The target was a DUF4177 domain-containing protein from Alphaproteobacteria.

Target sequence: MSLKTGRVFGTVTAAKEHFTLILNGQELKQAFAGDDLADICAIYEDYCAKTGWVLPSSPVSFYPTHDRGPGYTTRCYGVTFEDGTTGNFSLEKALRAIAA

Starting nanobody (VHH), numbered sequentially along the chain: EVQLQASGGGLVQAGGSLRLSCAASGRTRGILSTAWFRQAPGKEREFVTAIRWFMDSTSYTDSVKGRFTISRDNAKNTVYLEMNSLKPEDTAVYYCATSTRLIPYPRKSPSLYDYWGQGTQVTVSS

This is the structural model for those sequences.
Amino acid sequence: MSLKTGRVFGTVTAAKEHFTLILNGQELKQAFAGDDLADICAIYEDYCAKTGWVLPSSPVSFYPTHDRGPGYTTRCYGVTFEDGTTGNFSLEKALRAIAA
Amino acid sequence: EVQLQASGGGLVQAGGSLRLSCAASGRTRGILSTAWFRQAPGKEREFVTAIRWFMDSTSYTDSVKGRFTISRDNAKNTVYLEMNSLKPEDTAVYYCATSTRLIPYPRKSPSLYDYWGQGTQVTVSS
């Protein structure tokens, strides 16, 4: 598994470990920067390409957040777009989509 | 810790073409945007074009749309500017610049770019 940043993972498990450390190592709602931001951008682009998802506009920040559902709250990647709207994505869903 | 090498400038006649290169080295993994600026004698540096790593989305100043094309070769860490149908008013020193931030395209300020290459002279004669 290779990112357009040049980072290569030997397995999907190695990729999951890398992005889980990034996600858990940052304070909620604090934007990622540097190499972490570049890696997150790359995996989000691959996820969008694989699923055919059409974005409202280009992303301008990524940050840790929570996705809340019936009986659960899950730490996930949040995204803010140029038009001010927000979204999120699950690391697990993104990796499954890219690996399929 | 990003070094940028801009090259490909020269002297051409109006209507001619040139291809500029901006090769990045050092800590290139964090680059998220690359832009070309130009500065003609007696004028302020102006935005020409940019490419963002995300989806390779591009932006151009109006005066170069349809004539200039920015592209990226990820394997070589190089951004290209293909300039066609050149005009004398395109004469300038061309600078490439990179940012490690996600830059909204309405914000074309030079202060948003962290690393700059040395300029390459483009001269277009009639």

Every structure and every judgment of binding here came from computation, and none from experiment.

## Trial 1: M55R/I103V

In the binder's CDR2, M55 lay against target E45 and made a backbone hydrogen bond to it, while I103 in CDR3 had no lasting partner. With M55R/I103V, the design ranked higher and became the incumbent, the basis for further replacements.

R55 kept both interactions with E45 and also reached target L55, and binder F54 picked up target C41. A positive side chain beside a glutamate plausibly helped, although the two replacements were not tested separately. V103 still made no steady contact.

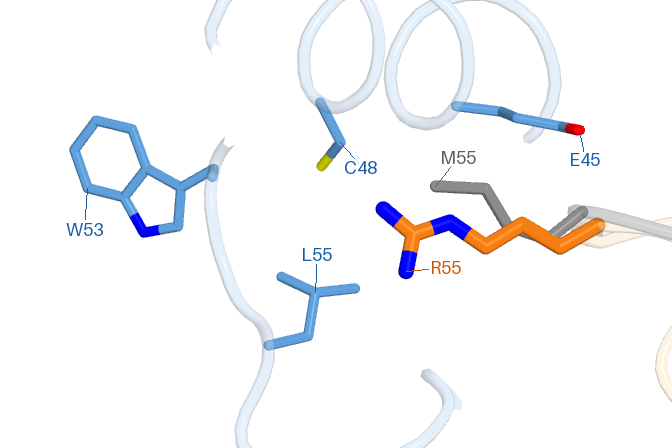
M55R beside target E45, C48, W53 and L55, with the old side chain in gray, the new one in orange and target residues in blue. Throughout, dashed lines are the polar contacts of just the one model drawn; the text goes by what most predictions agree on, which may be fewer bonds.

## Trial 2: W53F

Binder W53, in CDR2, rested on target K4 and T5, with a backbone hydrogen bond to K4. W53F gave a better predicted binder and was carried forward.

F53 preserved these contacts and added target C41. Elsewhere, binder G30 and T100 formed backbone hydrogen bonds to target D35 and G34, respectively. The smaller ring may have let the loops settle closer to the target helix.

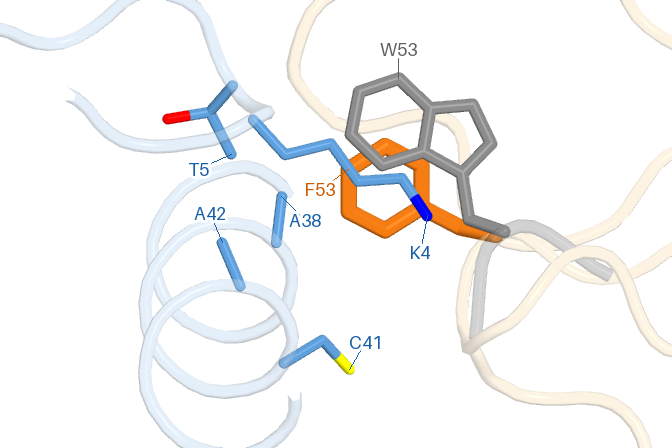
W53F among target K4, T5, A38, C41 and A42.

## Trial 3: F54E

F54E put a carboxylate in place of the CDR2 ring that nestled among target Y44, E45, L55 and P59. The predicted loss was large, and the incumbent stayed.

The variant could not be placed on the target with confidence. Glutamate probably suited this site poorly because it removed a broad nonpolar surface and brought a negative charge near E45.

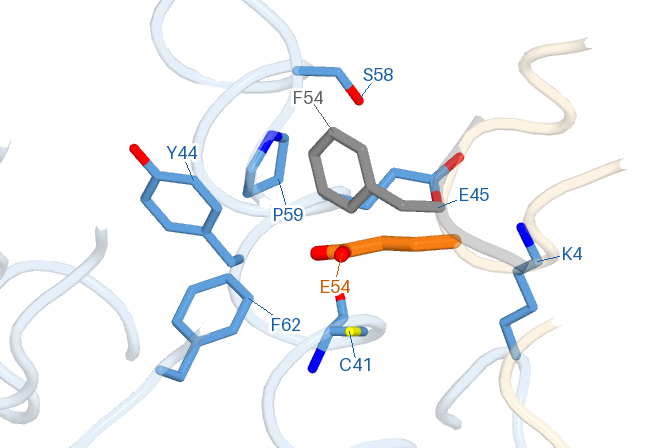
F54E laid onto the earlier design's pose, with target K4, C41, Y44, E45, S58, P59 and F62.

## Trial 4: G30H/F54E

Binder G30, in CDR1, bonded through its backbone to target D35, while F54 lay against target Y44, E45, L55 and P59. G30H/F54E ranked far lower than the incumbent.

No reliable complex emerged. F54E alone had been enough for such a result, so the trial said little about histidine at position 30.

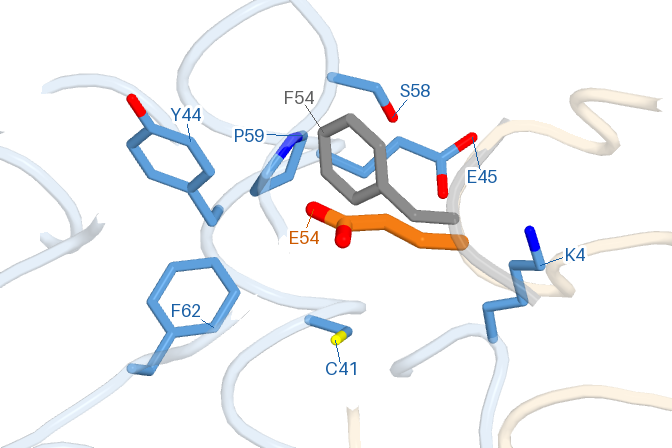
F54E from G30H/F54E, overlaid on the earlier pose near target C41, Y44, E45 and P59.

## Trial 5: F53W/R101E

F53W/R101E restored tryptophan where F53 touched target K4, T5 and C41, and reversed the charge of a CDR3 arginine that grazed target L37. By the model, this variant was far less likely to bind, and it was set aside.

Its position on the target was uncertain. Since earlier designs had accommodated tryptophan at 53, suspicion fell mainly on R101E, perhaps through repulsion from target D35, but that replacement was never tested alone.

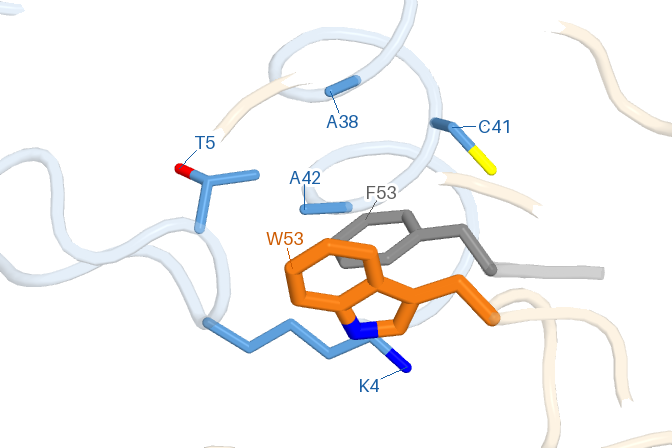
F53W with target K4, T5, A38, C41 and A42.

## Trial 6: F54D/T100A

Binder F54 occupied the patch around target Y44 and P59, and T100 in CDR3 lay against target G34, their backbones hydrogen-bonded. F54D/T100A proved far inferior by the score.

The model offered no dependable arrangement of the two proteins. Aspartate likely shared glutamate's difficulty in a largely nonpolar site, and any effect of T100A was obscured.

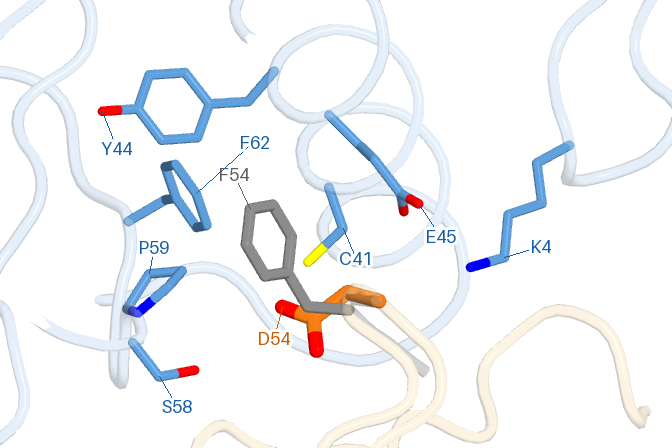
F54D superimposed on the earlier pose, beside target C41, Y44, E45, P59 and F62.

## Trial 7: F54M

F54M exchanged the ring touching target Y44, E45, L55 and P59 for a flexible, nonpolar chain. The result was a much poorer predicted binder.

M54 contacted target C41, Y44, E45, P59 and F62, but not L55. Binder R52 lost its hydrogen bond to target S58, and binder L102 left target L37. Nonpolar character alone was apparently insufficient, and the flat, rigid ring may have helped to seat the surrounding interface.

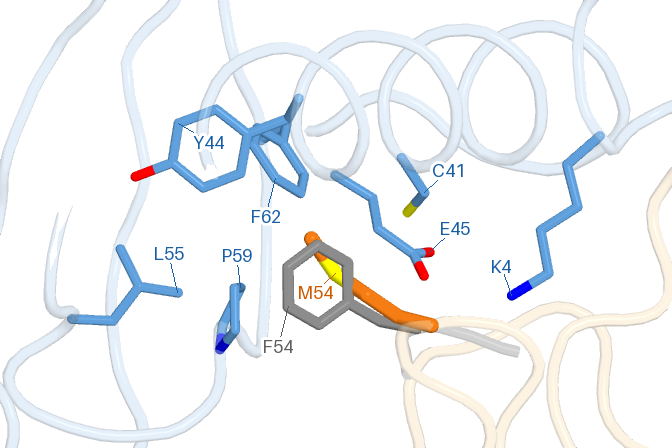
F54M amid target K4, C41, Y44, E45, L55, P59 and F62.

## Trial 8: P106R

Binder P106, in CDR3, had no persistent contact with the target. P106R brought a predicted gain and joined the incumbent.

R106 made a backbone hydrogen bond with target E82, against which binder P104 now rested too. Binder R29 and F53 gained contacts with target T5 and A42, respectively, while hydrogen bonds from binder G30 to target D35 and from binder R52 to target S58 and P59 disappeared. Removing proline may have freed the loop to approach E82, with arginine supplying a complementary charge.

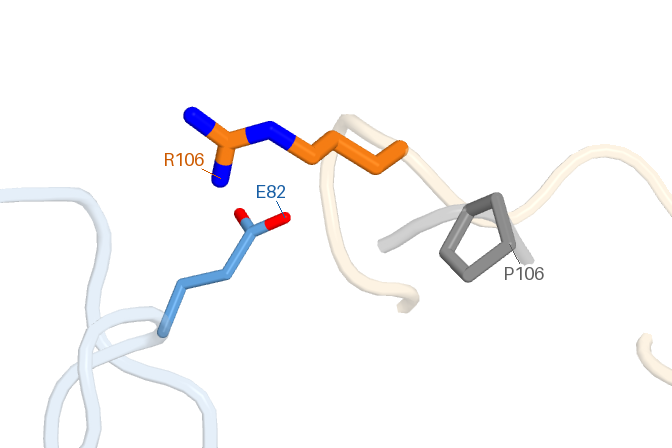
P106R and target E82.

## Trial 9: R27N/G30S

In CDR1, R27 formed a salt bridge with target D35, and G30 now only brushed target G34, D35 and A38. R27N/G30S ranked about level with the incumbent, which was retained.

N27 scarcely reached D35, S30 settled against G34, and binder R29 lost its packing with target T5. Either the salt bridge contributed little, as is common for exposed ion pairs, or the serine contact compensated for it.

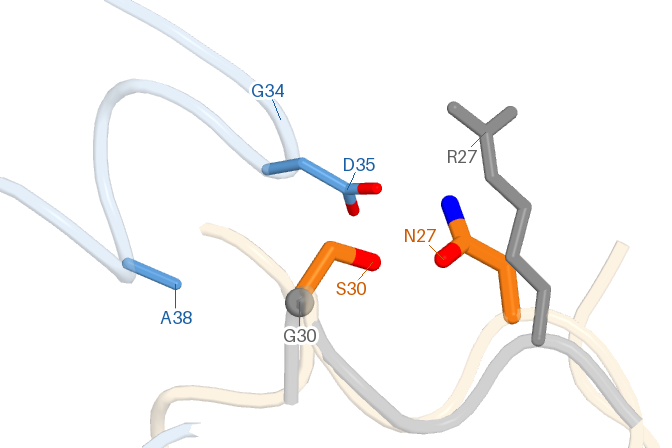
R27N/G30S near target G34, D35 and A38.

## Trial 10: L32E

L32E introduced a charge at the CDR1 position that covered L37 and A38 on the target helix. The variant ranked far lower and was dropped.

No trustworthy pose was found. A carboxylate pressed against these nonpolar side chains would shed water without gaining a polar partner, a likely reason for the loss.

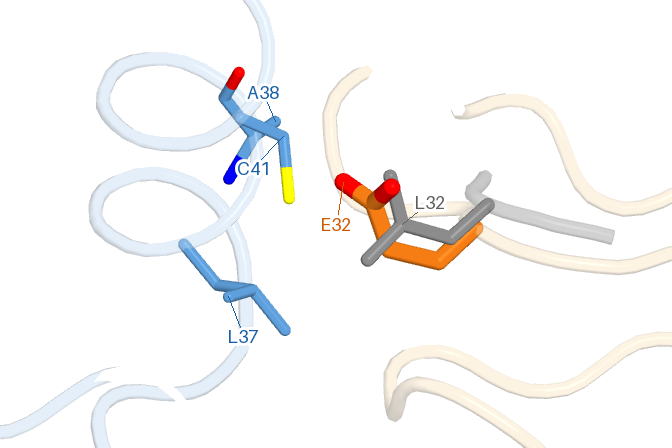
L32E beside target L37, A38 and C41.

## Trial 11: L32M/T100N

Binder L32 lay on target L37 and A38, while T100 by now made only glancing contact with L37. L32M/T100N was superior by the score and became the incumbent.

M32 extended the helix contact to target C41, and N100 paired backbone to backbone with target G34. Binder G30 regained its hydrogen bond to target D35, and binder R52 engaged target S58 and E82. Binder R29 and F53 lost their packing with target T5 and A42, respectively, and binder D56 lost its salt bridge to target K4. Methionine's longer reach may have suited the helix, but either replacement could have produced the gain.

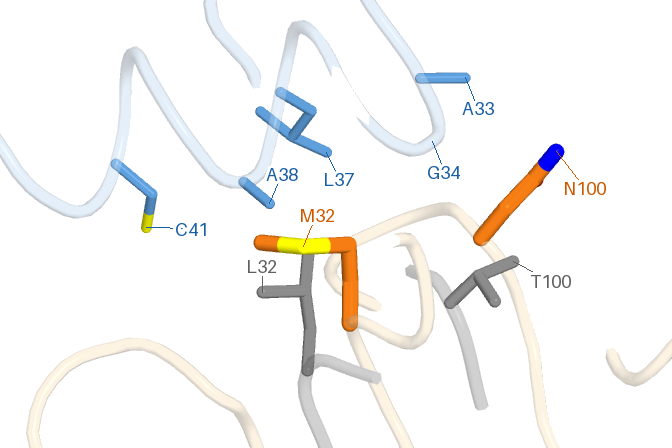
L32M/T100N with target A33, G34, L37, A38 and C41.

## Trial 12: M32L/F53R

Binder M32 spanned target L37, A38 and C41, and F53 touched target K4, T5, A38 and C41. M32L/F53R produced neither a clear predicted gain nor a loss, so the incumbent remained.

L32 contacted target G34, L37 and A38, whereas R53 only skimmed A38 and C41. Binder R106 lost its hydrogen bond to target E82, but framework R72 no longer sat near the like charge of target K4. That relief may have offset some lost packing, though the contacts did not fully explain the tie.

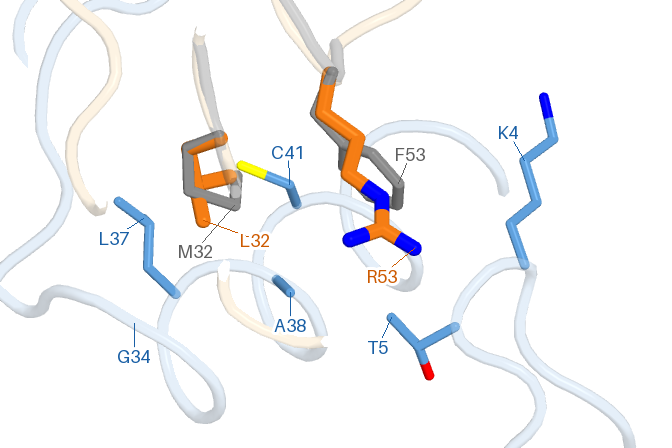
M32L/F53R among target K4, T5, G34, L37, A38 and C41.

## Trial 13: N100D

N100D changed an amide to an acid where the binder's backbone was hydrogen-bonded to that of target G34. The variant was about equally likely to bind, by the model, and was not adopted.

D100 kept the bond, although binder L102 lost contact with target L37. An interaction between main chains probably placed few demands on this side chain.

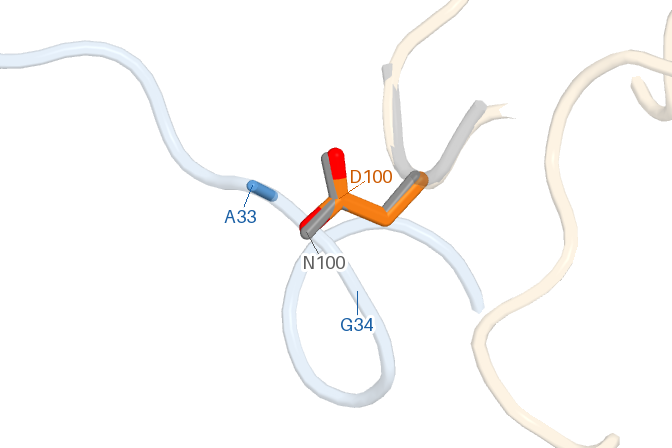
N100D next to target A33 and G34.

## Trial 14: G30S/F54N

Binder G30 made its backbone hydrogen bond to target D35, and F54 sat among target C41, Y44, E45, L55 and P59. A large predicted loss followed G30S/F54N.

S30 kept the bond and added target G34, but N54 retained only C41. Binder M32 parted from C41, and binder R52 and R55 lost their hydrogen bonds to target S58 and E45. Because S30 had appeared in an earlier tie, the small, polar asparagine was the likelier cause.

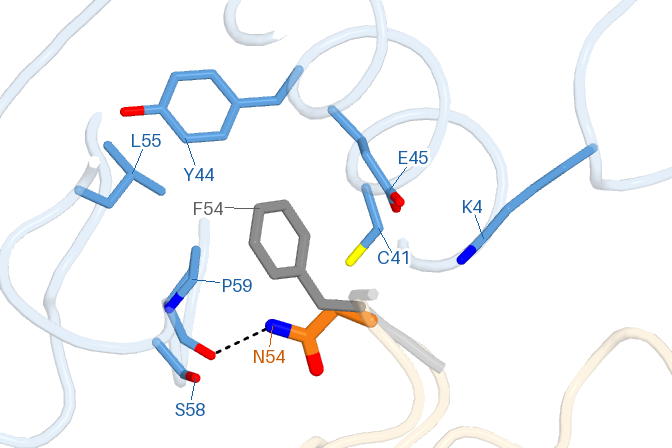
F54N with target K4, C41, Y44, E45, L55, S58 and P59.

## Trial 15: R52L

In CDR2, R52 made a hydrogen bond to target S58 and a salt bridge with target E82. R52L yielded a poorer predicted binder than the incumbent.

Leucine could form neither interaction and hardly reached S58. Neighboring F53 also lost its hold on target K4 and T5, which suggested that arginine helped position the loop as well as matching these polar partners.

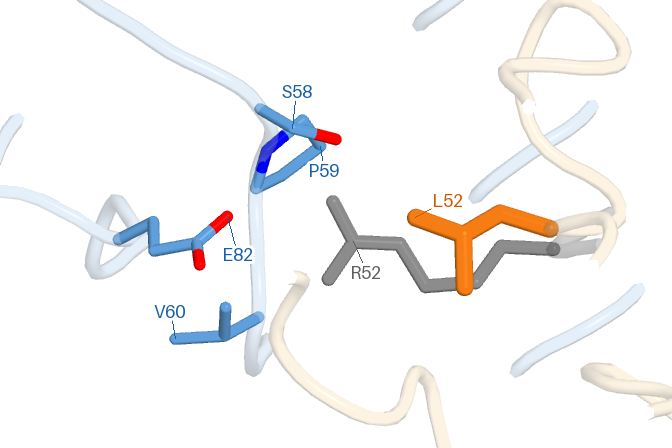
R52L near target S58, P59, V60 and E82.

## Trial 16: P104A

P104A removed the CDR3 proline ring that rested on target V60. This design ranked far lower, leaving the incumbent in place.

A104 lost V60 and merely grazed target E82. Binder R27, L102 and R106 lost their interactions with target D35, L37 and E82, respectively. New contacts from binder R52 to the backbone of target P59 and from binder F53 to target A42 did not compensate. Proline probably supplied both a nonpolar contact and a restraint on the shape of CDR3.

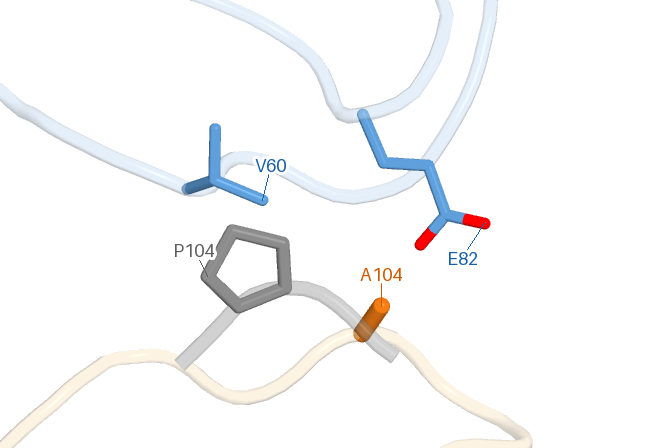
P104A beside target V60 and E82.

## The resulting design and the target's preferences

The best design overall came from trial 11 and carried L32M/W53F/M55R/T100N/I103V/P106R. It ranked far higher than the starting nanobody, and its interface was predicted with confidence.

Final sequence: EVQLQASGGGLVQAGGSLRLSCAASGRTRGIMSTAWFRQAPGKEREFVTAIRFFRDSTSYTDSVKGRFTISRDNAKNTVYLEMNSLKPEDTAVYYCATSNRLVPYRRKSPSLYDYWGQGTQVTVSS

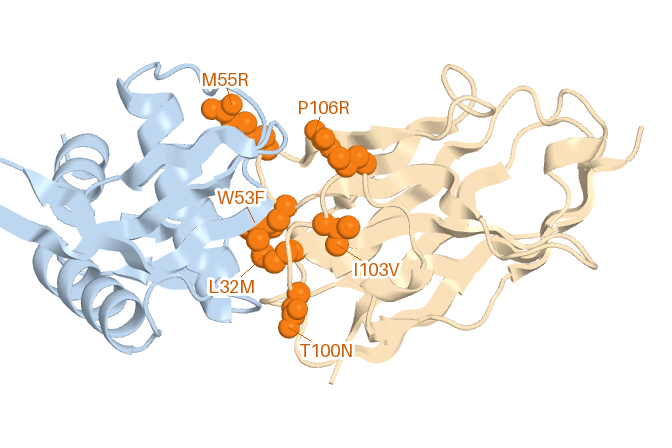
The whole final complex, with the target in pale blue, the binder in pale orange and side chains that differ from the start as orange spheres.

The predictions favored a nonpolar center, above all phenylalanine at binder position 54, set against target C41, Y44, E45, L55 and P59. Around it they favored methionine or leucine at 32 on the target helix and proline at 104 against target V60. Binder L102 also covered target L37, C41, V60 and F62, but was never varied.

At the polar margins, the model preferred arginine at binder positions 52 and 106, near target E82. Arginine at 55, beside target E45, belonged to a favorable pair of replacements. Phenylalanine outranked tryptophan at binder position 53, although arginine was tolerated there alongside M32L. Binder positions 30 and 100 acted mainly through their backbones, and appeared to accept glycine or serine and asparagine or aspartate, respectively.

The predictions argued against giving up binder F54, even for methionine, against replacing P104 with alanine or R52 with leucine, and against acidic side chains at 32, 54 and, less certainly, 101.